Side-chain swaps in a nanobody against a uL30-like domain

Acidic and amide side chains are content in water, so a binder that covers them has to replace the hydrogen bonds it takes away and find some nonpolar surface to bury as well. That was the problem posed by this site, a largely polar stretch of helix, strand and loop on the large ribosomal subunit protein uL30-like ferredoxin-like fold domain-containing protein from unclassified Candidatus Nanohaloarchaea. Every structure and binding verdict here came from computation, not experiment.

Target sequence: MIVAVQIRGRVDARDKAKKALDHLGLQNRNQAVLLEDNNAIRGQLSVAKDYITYGTVDEETVENLEEASDTSLETGETVNLSPPSGGFKDTRQQVGQGGSLGERNNMDGLVNKMV

Starting nanobody: DVQLVESGGGLVQPGGSLRLSCAASESTFSKRLMAWYRQGPGEQRELVAVIFRKGNTYYADSVKGRFTISRDNAKNMVYLLMSNLRPEDTAVYYCNRNSYGPWGQGTQVTVSS

Folding the sequences together gives this model.
Amino acid sequence: MIVAVQIRGRVDARDKAKKALDHLGLQNRNQAVLLEDNNAIRGQLSVAKDYITYGTVDEETVENLEEASDTSLETGETVNLSPPSGGFKDTRQQVGQGGSLGERNNMDGLVNKMV
Amino acid sequence: DVQLVESGGGLVQPGGSLRLSCAASESTFSKRLMAWYRQGPGEQRELVAVIFRKGNTYYADSVKGRFTISRDNAKNMVYLLMSNLRPEDTAVYYCNRNSYGPWGQGTQVTVSS
Repeated sequence: MIVAVQIRGRVDARDKAKKALDHLGLQNRNQAVLLEDNNAIRGQLSVAKDYITYGTVDEETVENLEEASDTSLETGETVNLSPPSGGFKDTRQQVGQGGSLGERNNMDGLVNKMV
Repeated sequence: DVQLVESGGGLVQPGGSLRLSCAASESTFSKRLMAWYRQGPGEQRELVAVIFRKGNTYYADSVKGRFTISRDNAKNMVYLLMSNLRPEDTAVYYCNRNSYGPWGQGTQVTVSS
């Protein structure tokens, strides 16, 4: 399972990125979406990478996200989260470069601090 | 449908302690996480502490070791014990089951000498 979180607003995004965000179900900053881990989904994540952060989550984190939702959380469904305490790091750089964007090894730490 | 009543805030000196209380409706409280959020002057509302249905907790790094969240399921109450308070903890504190509302009035905590 993958969780993606929208970090940057989409108003100024190119059409291709907007369409990818639409396919992922992401409209607003701090929304999270639970996704299957497959090549089609990872393709959409890559297209939207400058607006989101994403990575795998363990079963406990999926359960915690479900508690933050009003319903049983299925793949493709979103949860509105809060900004992390202190905010995100640089929202214009990738994770490996000291920023917040793109793929992480996992999303467990971030997601549990954004409920 | 949801009523959230925060209380226990006040003016306190740096290093002091306060205990916040939150009364929630049964439907809000049951089978769900409960959390405390805060919003300082000119800041975004941020998560402070969360307690999940199973009792596991997470804290913002800025409060870890100083704040303790707890819940009383029989009374539909959630608490935040704040110790070693600092001026940067000054904020309106809100409880909720999630980050998107509806929100109560909150309770003001002011840490100043």

Residues are numbered sequentially along each chain, not by an antibody scheme. Each step altered the template, meaning the best design so far, and was compared with it.

The first step changed the binder's Ser99 to His in CDR3. The serine had no contacts to assign, because the starting nanobody could not be placed reliably on the target. The variant scored far above the start and became the template. His99 hydrogen-bonded to the backbone of target Asn80 and Ser82 and lay against Leu81, Ser82 and Val115. An imidazole offers both polar nitrogens and a flat face, which probably let it anchor the loop where serine could not.

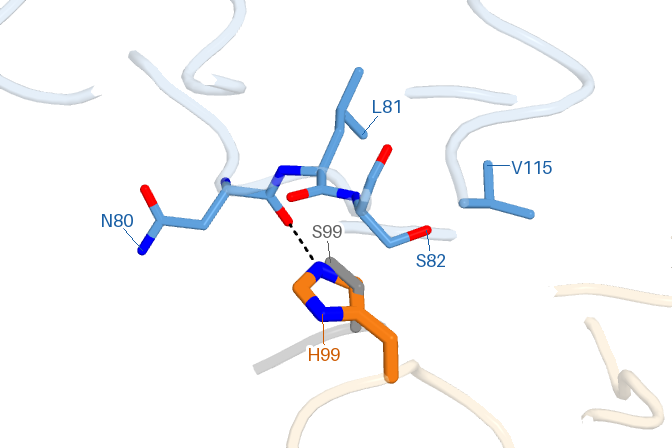
Ser99 to His, with the old side chain gray, the new one orange, and target Asn80, Leu81, Ser82 and Val115 blue. These views use one predicted model apiece and draw its polar contacts as dashes; the text follows the consensus of the predictions, so the two can differ.

In CDR1, Arg32 to Asn replaced a residue that only grazed target Glu67 and Asp70. The swap was predicted to be strongly deleterious, and the complex lost its defined arrangement. Such light contacts hardly explained so large a drop.

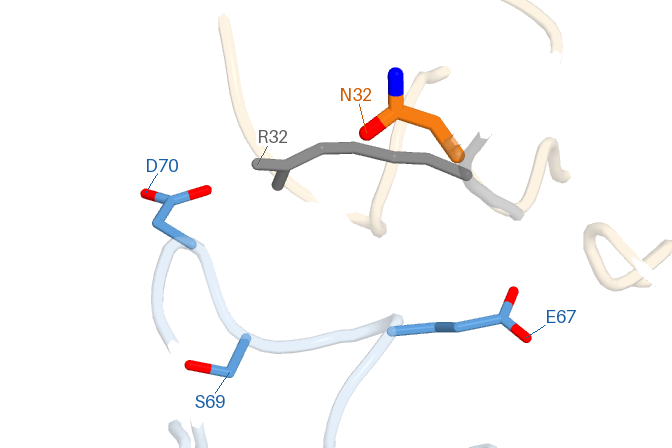
Arg32 to Asn, overlaid on the earlier pose, with target Glu67, Ser69 and Asp70.

Tyr59 to Leu altered a CDR2 residue in marginal contact with target Lys113. This scored far below the template, with no dependable binding mode. The contacts gave little explanation, though the tyrosine may have supported the nanobody's own structure.

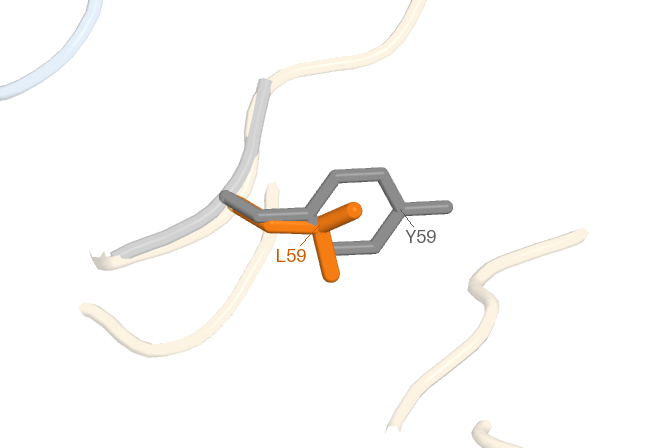
Tyr59 to Leu, with no target residue near enough to draw.

Next came Asn56 to Arg in CDR2, where the asparagine hydrogen-bonded to target Glu60 and Asn64 and rested against Glu60. The prediction was strongly deleterious, and the nanobody could no longer be placed. Although its charge complemented the glutamate, arginine may have been too long for the space.

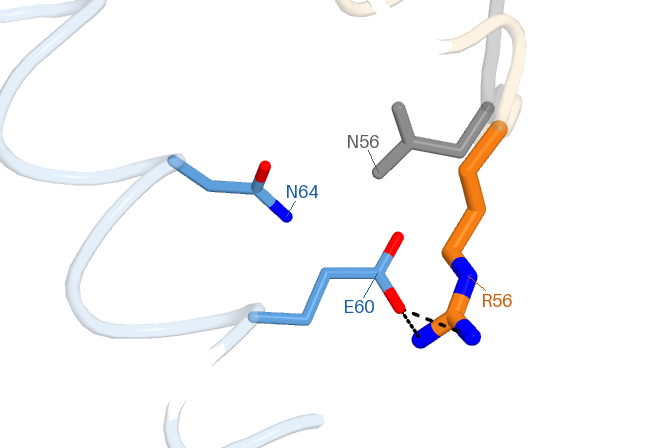
Asn56 to Arg beside target Glu60 and Asn64.

Val50 to Thr changed a CDR2 side chain that sat against target Val115. The variant scored far below the template and had no settled orientation. Threonine has nearly the shape of valine, so the likely cost was putting a hydroxyl into a nonpolar contact.

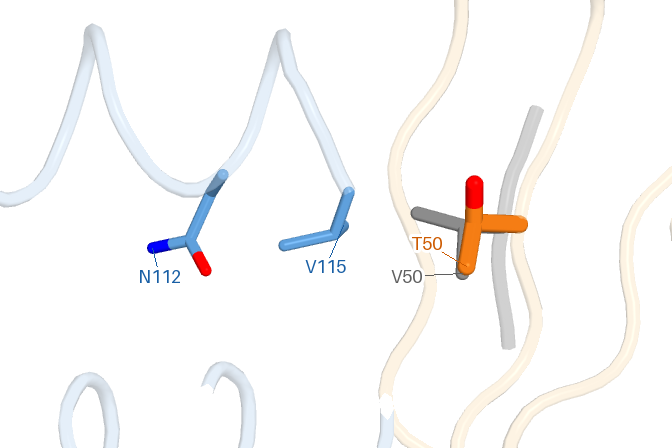
Val50 to Thr near target Asn112 and Val115.

Asn56 to Ser returned to the asparagine bonded to target Glu60 and Asn64. This swap was predicted to be beneficial and was carried forward. Ser56 kept only a hydrogen bond to Glu60. A compact donor perhaps fitted against the helix more easily than asparagine or arginine, even with fewer contacts.

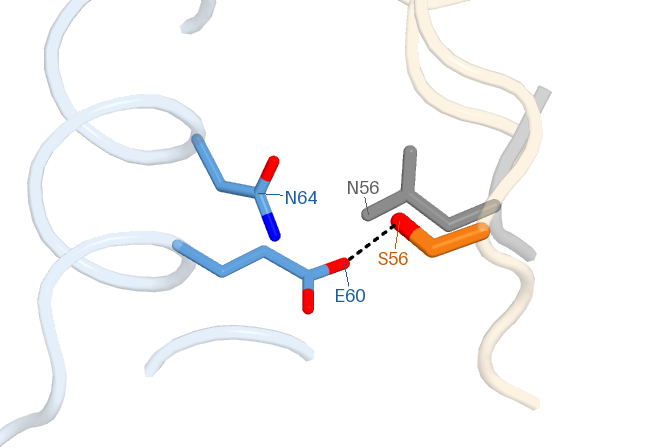
Asn56 to Ser beside target Glu60 and Asn64.

One step combined Phe52 to His in CDR2 with Tyr100 to Thr in CDR3. The phenylalanine touched target Asn64, Glu67, Asn112 and Val115, while the tyrosine lay against Asn80 and hydrogen-bonded to its backbone. Together the swaps scored far below the template, leaving no credible complex. Either change of ring could have been responsible.

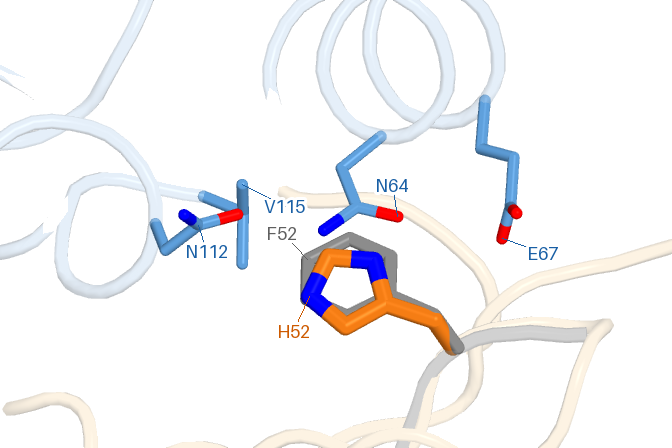
Phe52 to His, overlaid on the earlier pose, with target Asn64, Glu67, Asn112 and Val115.

Phe52 to His was then made alone, at the same junction of target Asn64, Glu67, Asn112 and Val115. It too was predicted to be strongly deleterious, with the placement again uncertain. This swap was therefore enough to cause a large loss, and the cost of Thr100 stayed unknown. A smaller, more polar ring presumably bridged the helix and Val115 less well.

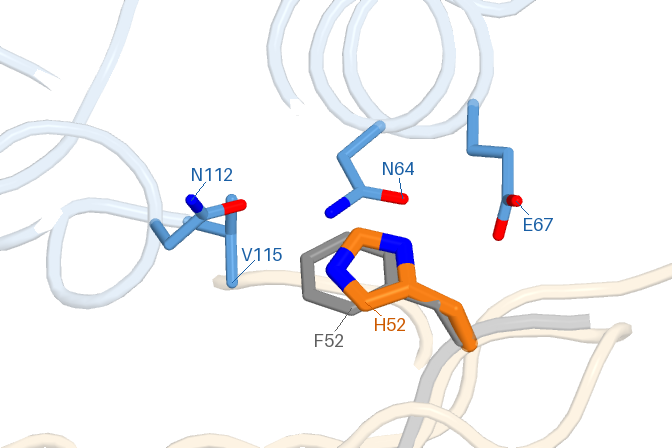
Phe52 to His alone, superimposed on the earlier pose, among target Asn64, Glu67, Asn112 and Val115.

Thr28 to Ile in CDR1 was paired with Arg53 to Ser in CDR2. Thr28 had no persistent target contact, whereas Arg53 lay along target Glu67, forming a salt bridge and a hydrogen bond from its own backbone. The pair scored above the template, and both swaps were kept. Ile28 also stayed clear of the target, while Ser53 retained the backbone bond and added a side-chain hydrogen bond to Glu67. A short hydroxyl may have held the carboxylate at less cost than a flexible arginine, but neither swap was tested alone.

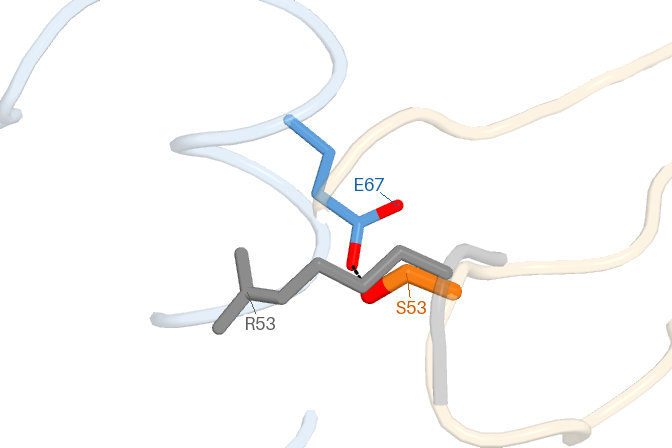
Arg53 to Ser beside target Glu67.

Lys54 to Asn and Tyr58 to Ser came together in CDR2. The lysine formed a salt bridge with target Glu63, and the tyrosine hydrogen-bonded to Asn112 while covering Asn112 and Lys113. The combination was predicted to be strongly deleterious and gave no trustworthy pose. Losing the charge pair, the ring or both could have accounted for it.

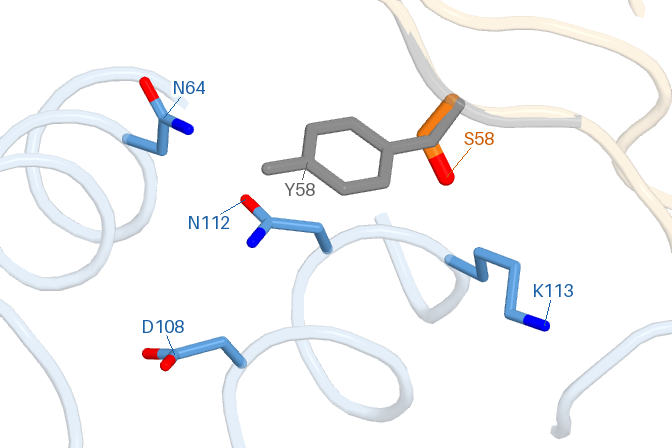
Tyr58 to Ser, overlaid on the earlier pose, with target Asn64, Asp108, Asn112 and Lys113.

Ser53 to Pro altered the residue holding target Glu67 through both backbone and side chain. It scored far below the template, and the binding mode became unclear. Proline lacks both an amide hydrogen and a hydroxyl, and may also have distorted the turn.

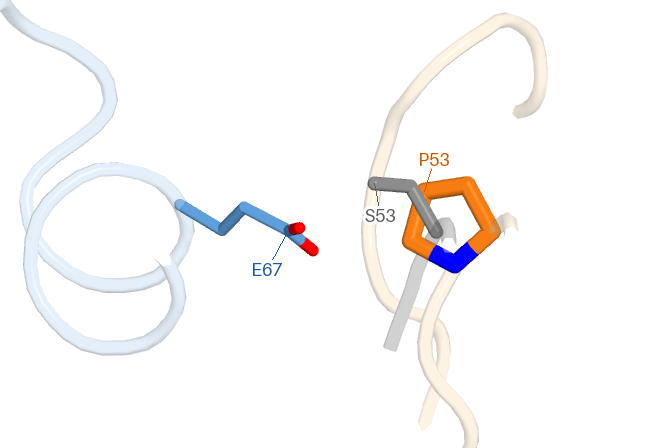
Ser53 to Pro, overlaid on the earlier pose, with target Glu67.

At His99 to Pro, the outgoing histidine bonded to the backbone of target Asn80 and contacted Leu81, Ser82 and Val115. The swap was predicted to be strongly deleterious. Pro99 touched only Ser82, and the binder's Tyr100 no longer lay against Asn80. Like the original serine, proline probably lacked the reach to hold CDR3 in place.

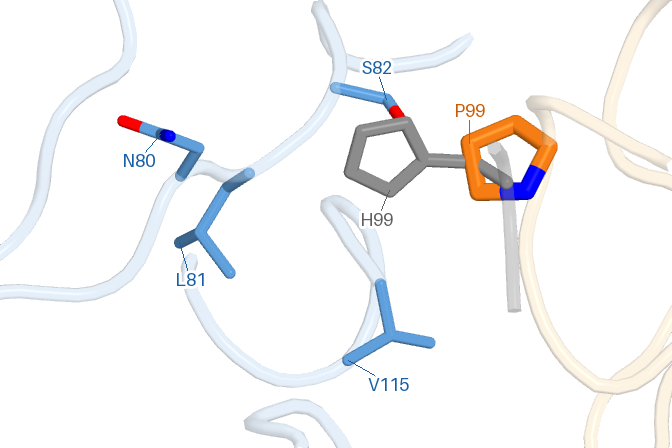
His99 to Pro near target Asn80, Leu81, Ser82 and Val115.

Arg32 to Trp revisited an arginine that by now rested on target Asp70 and formed a salt bridge with it. The swap was predicted to be neutral, and the template kept arginine. Trp32 merely brushed Glu67, so the salt bridge appeared dispensable. Given the earlier asparagine result, bulk may have mattered more than charge, although the templates differed.

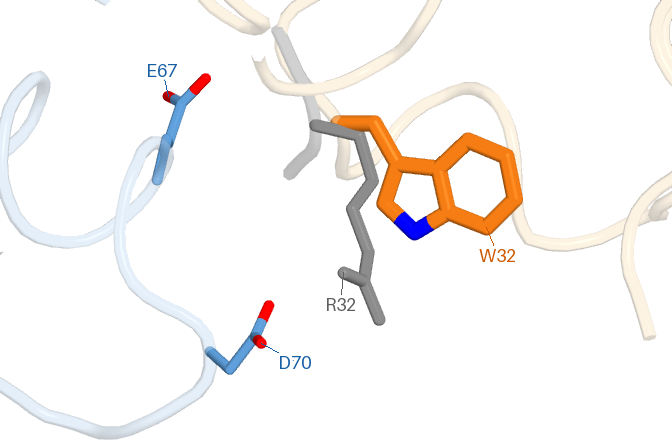
Arg32 to Trp near target Glu67 and Asp70.

Tyr58 to Arg replaced the ring that bonded to target Asn112 and spanned Asn112 and Lys113. The variant scored far below the template and could not be positioned with confidence. Arginine gave up the aromatic face and brought positive charge near Lys113, either of which might have hurt.

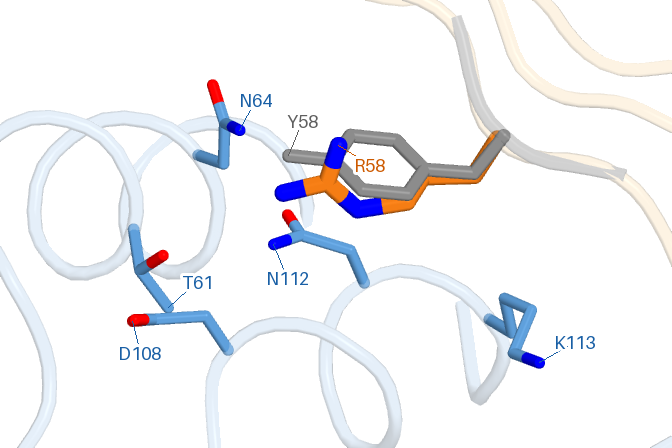
Tyr58 to Arg, overlaid on the earlier pose, with target Thr61, Asn64, Asp108, Asn112 and Lys113.

Ser56 to Asp changed the hydrogen-bond partner of target Glu60. A strongly deleterious prediction followed, with no well-defined complex. Aspartate likely repelled the glutamate and could not donate to it. Of the residues tried here, the small, uncharged donor fared best.

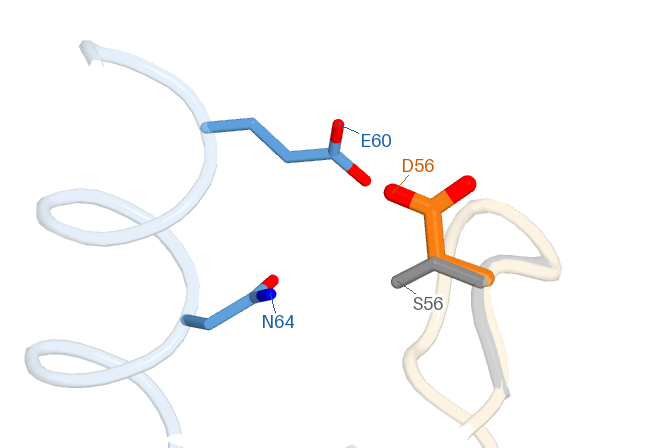
Ser56 to Asp, overlaid on the earlier pose, with target Glu60 and Asn64.

Arg32 to Pro was combined with Tyr100 to Phe. The arginine paired with target Asp70, and the tyrosine lay against Asn80 and bonded to its backbone. This design scored below the template. Pro32 made only glancing contact with Glu67, and Phe100 stayed against Asn80 without the hydrogen bond. The binder's His99 also lost its bond to Asn80. A looser CDR3 was a plausible cause, but the proline's share could not be separated.

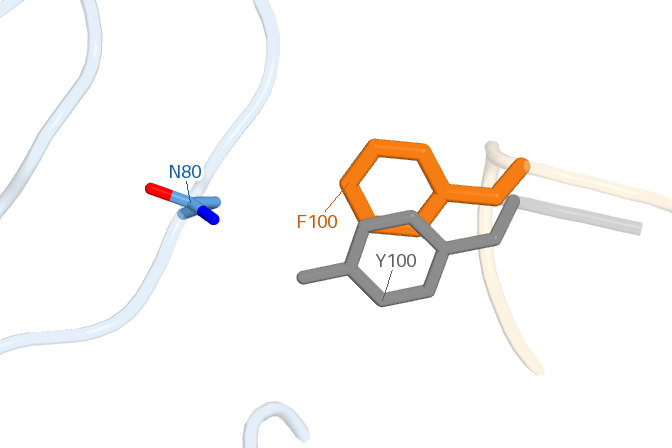
Tyr100 to Phe beside target Asn80.

Leu33 to Asp in CDR1 accompanied Ser53 to Gly. Leu33 made a backbone hydrogen bond to target Glu67 and nestled against Glu67, Ala68 and Val115, while Ser53 held Glu67 by backbone and side chain. The pair was predicted to be strongly deleterious, and no reliable arrangement emerged. Aspartate put a negative charge by a glutamate and a nonpolar patch, and glycine removed a hydroxyl, so either may have contributed.

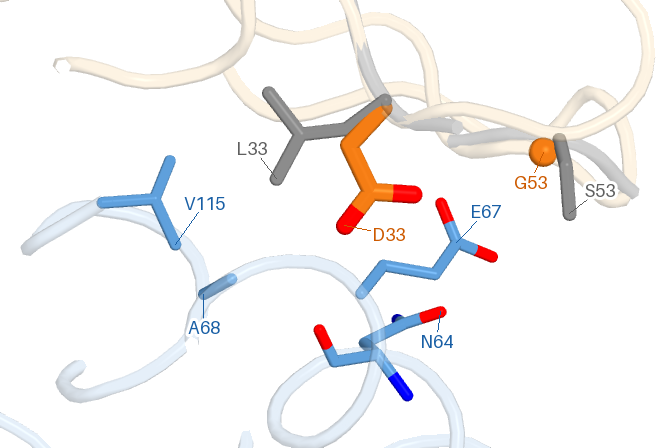
Leu33 to Asp and Ser53 to Gly, overlaid on the earlier pose, with target Asn64, Glu67, Ala68 and Val115.

The best design carried Thr28 to Ile, Arg53 to Ser, Asn56 to Ser and Ser99 to His. It scored far above the start, with a moderately confident predicted interface.

Final nanobody: DVQLVESGGGLVQPGGSLRLSCAASESIFSKRLMAWYRQGPGEQRELVAVIFSKGSTYYADSVKGRFTISRDNAKNMVYLLMSNLRPEDTAVYYCNRNHYGPWGQGTQVTVSS

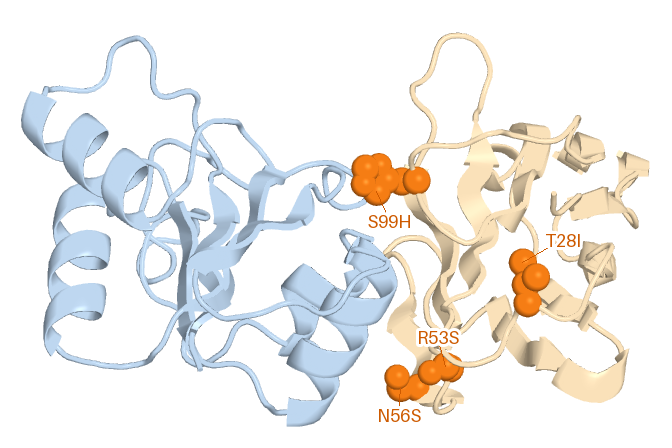
The final complex, with the target pale blue, the binder pale orange and the side chains changed from the start as orange spheres.

The predictions favored a nonpolar center around target Val115, built from the binder's Val50 and Phe52 with Leu33 alongside, and a His99 able to reach both Val115 and the Asn80 backbone. Tyrosines suited the margins, at binder position 58 against target Asn112 and Lys113 and, less certainly, at 100 against Asn80. Along the acidic helix, they favored small neutral donors: Ser56 for target Glu60 and, with the caveat of its paired swap, Ser53 for Glu67. Binder position 32 accepted a large side chain, charged or aromatic, and Tyr59 was best retained. The binder's Lys54 and its framework residues Tyr37, Glu46, Leu47 and Asp61 also made modelled contacts but were never tested singly. The predictions disfavored added polarity at binder positions 50 and 52, arginine at 56 or 58, aspartate facing target Glu60, and proline at 53 or 99.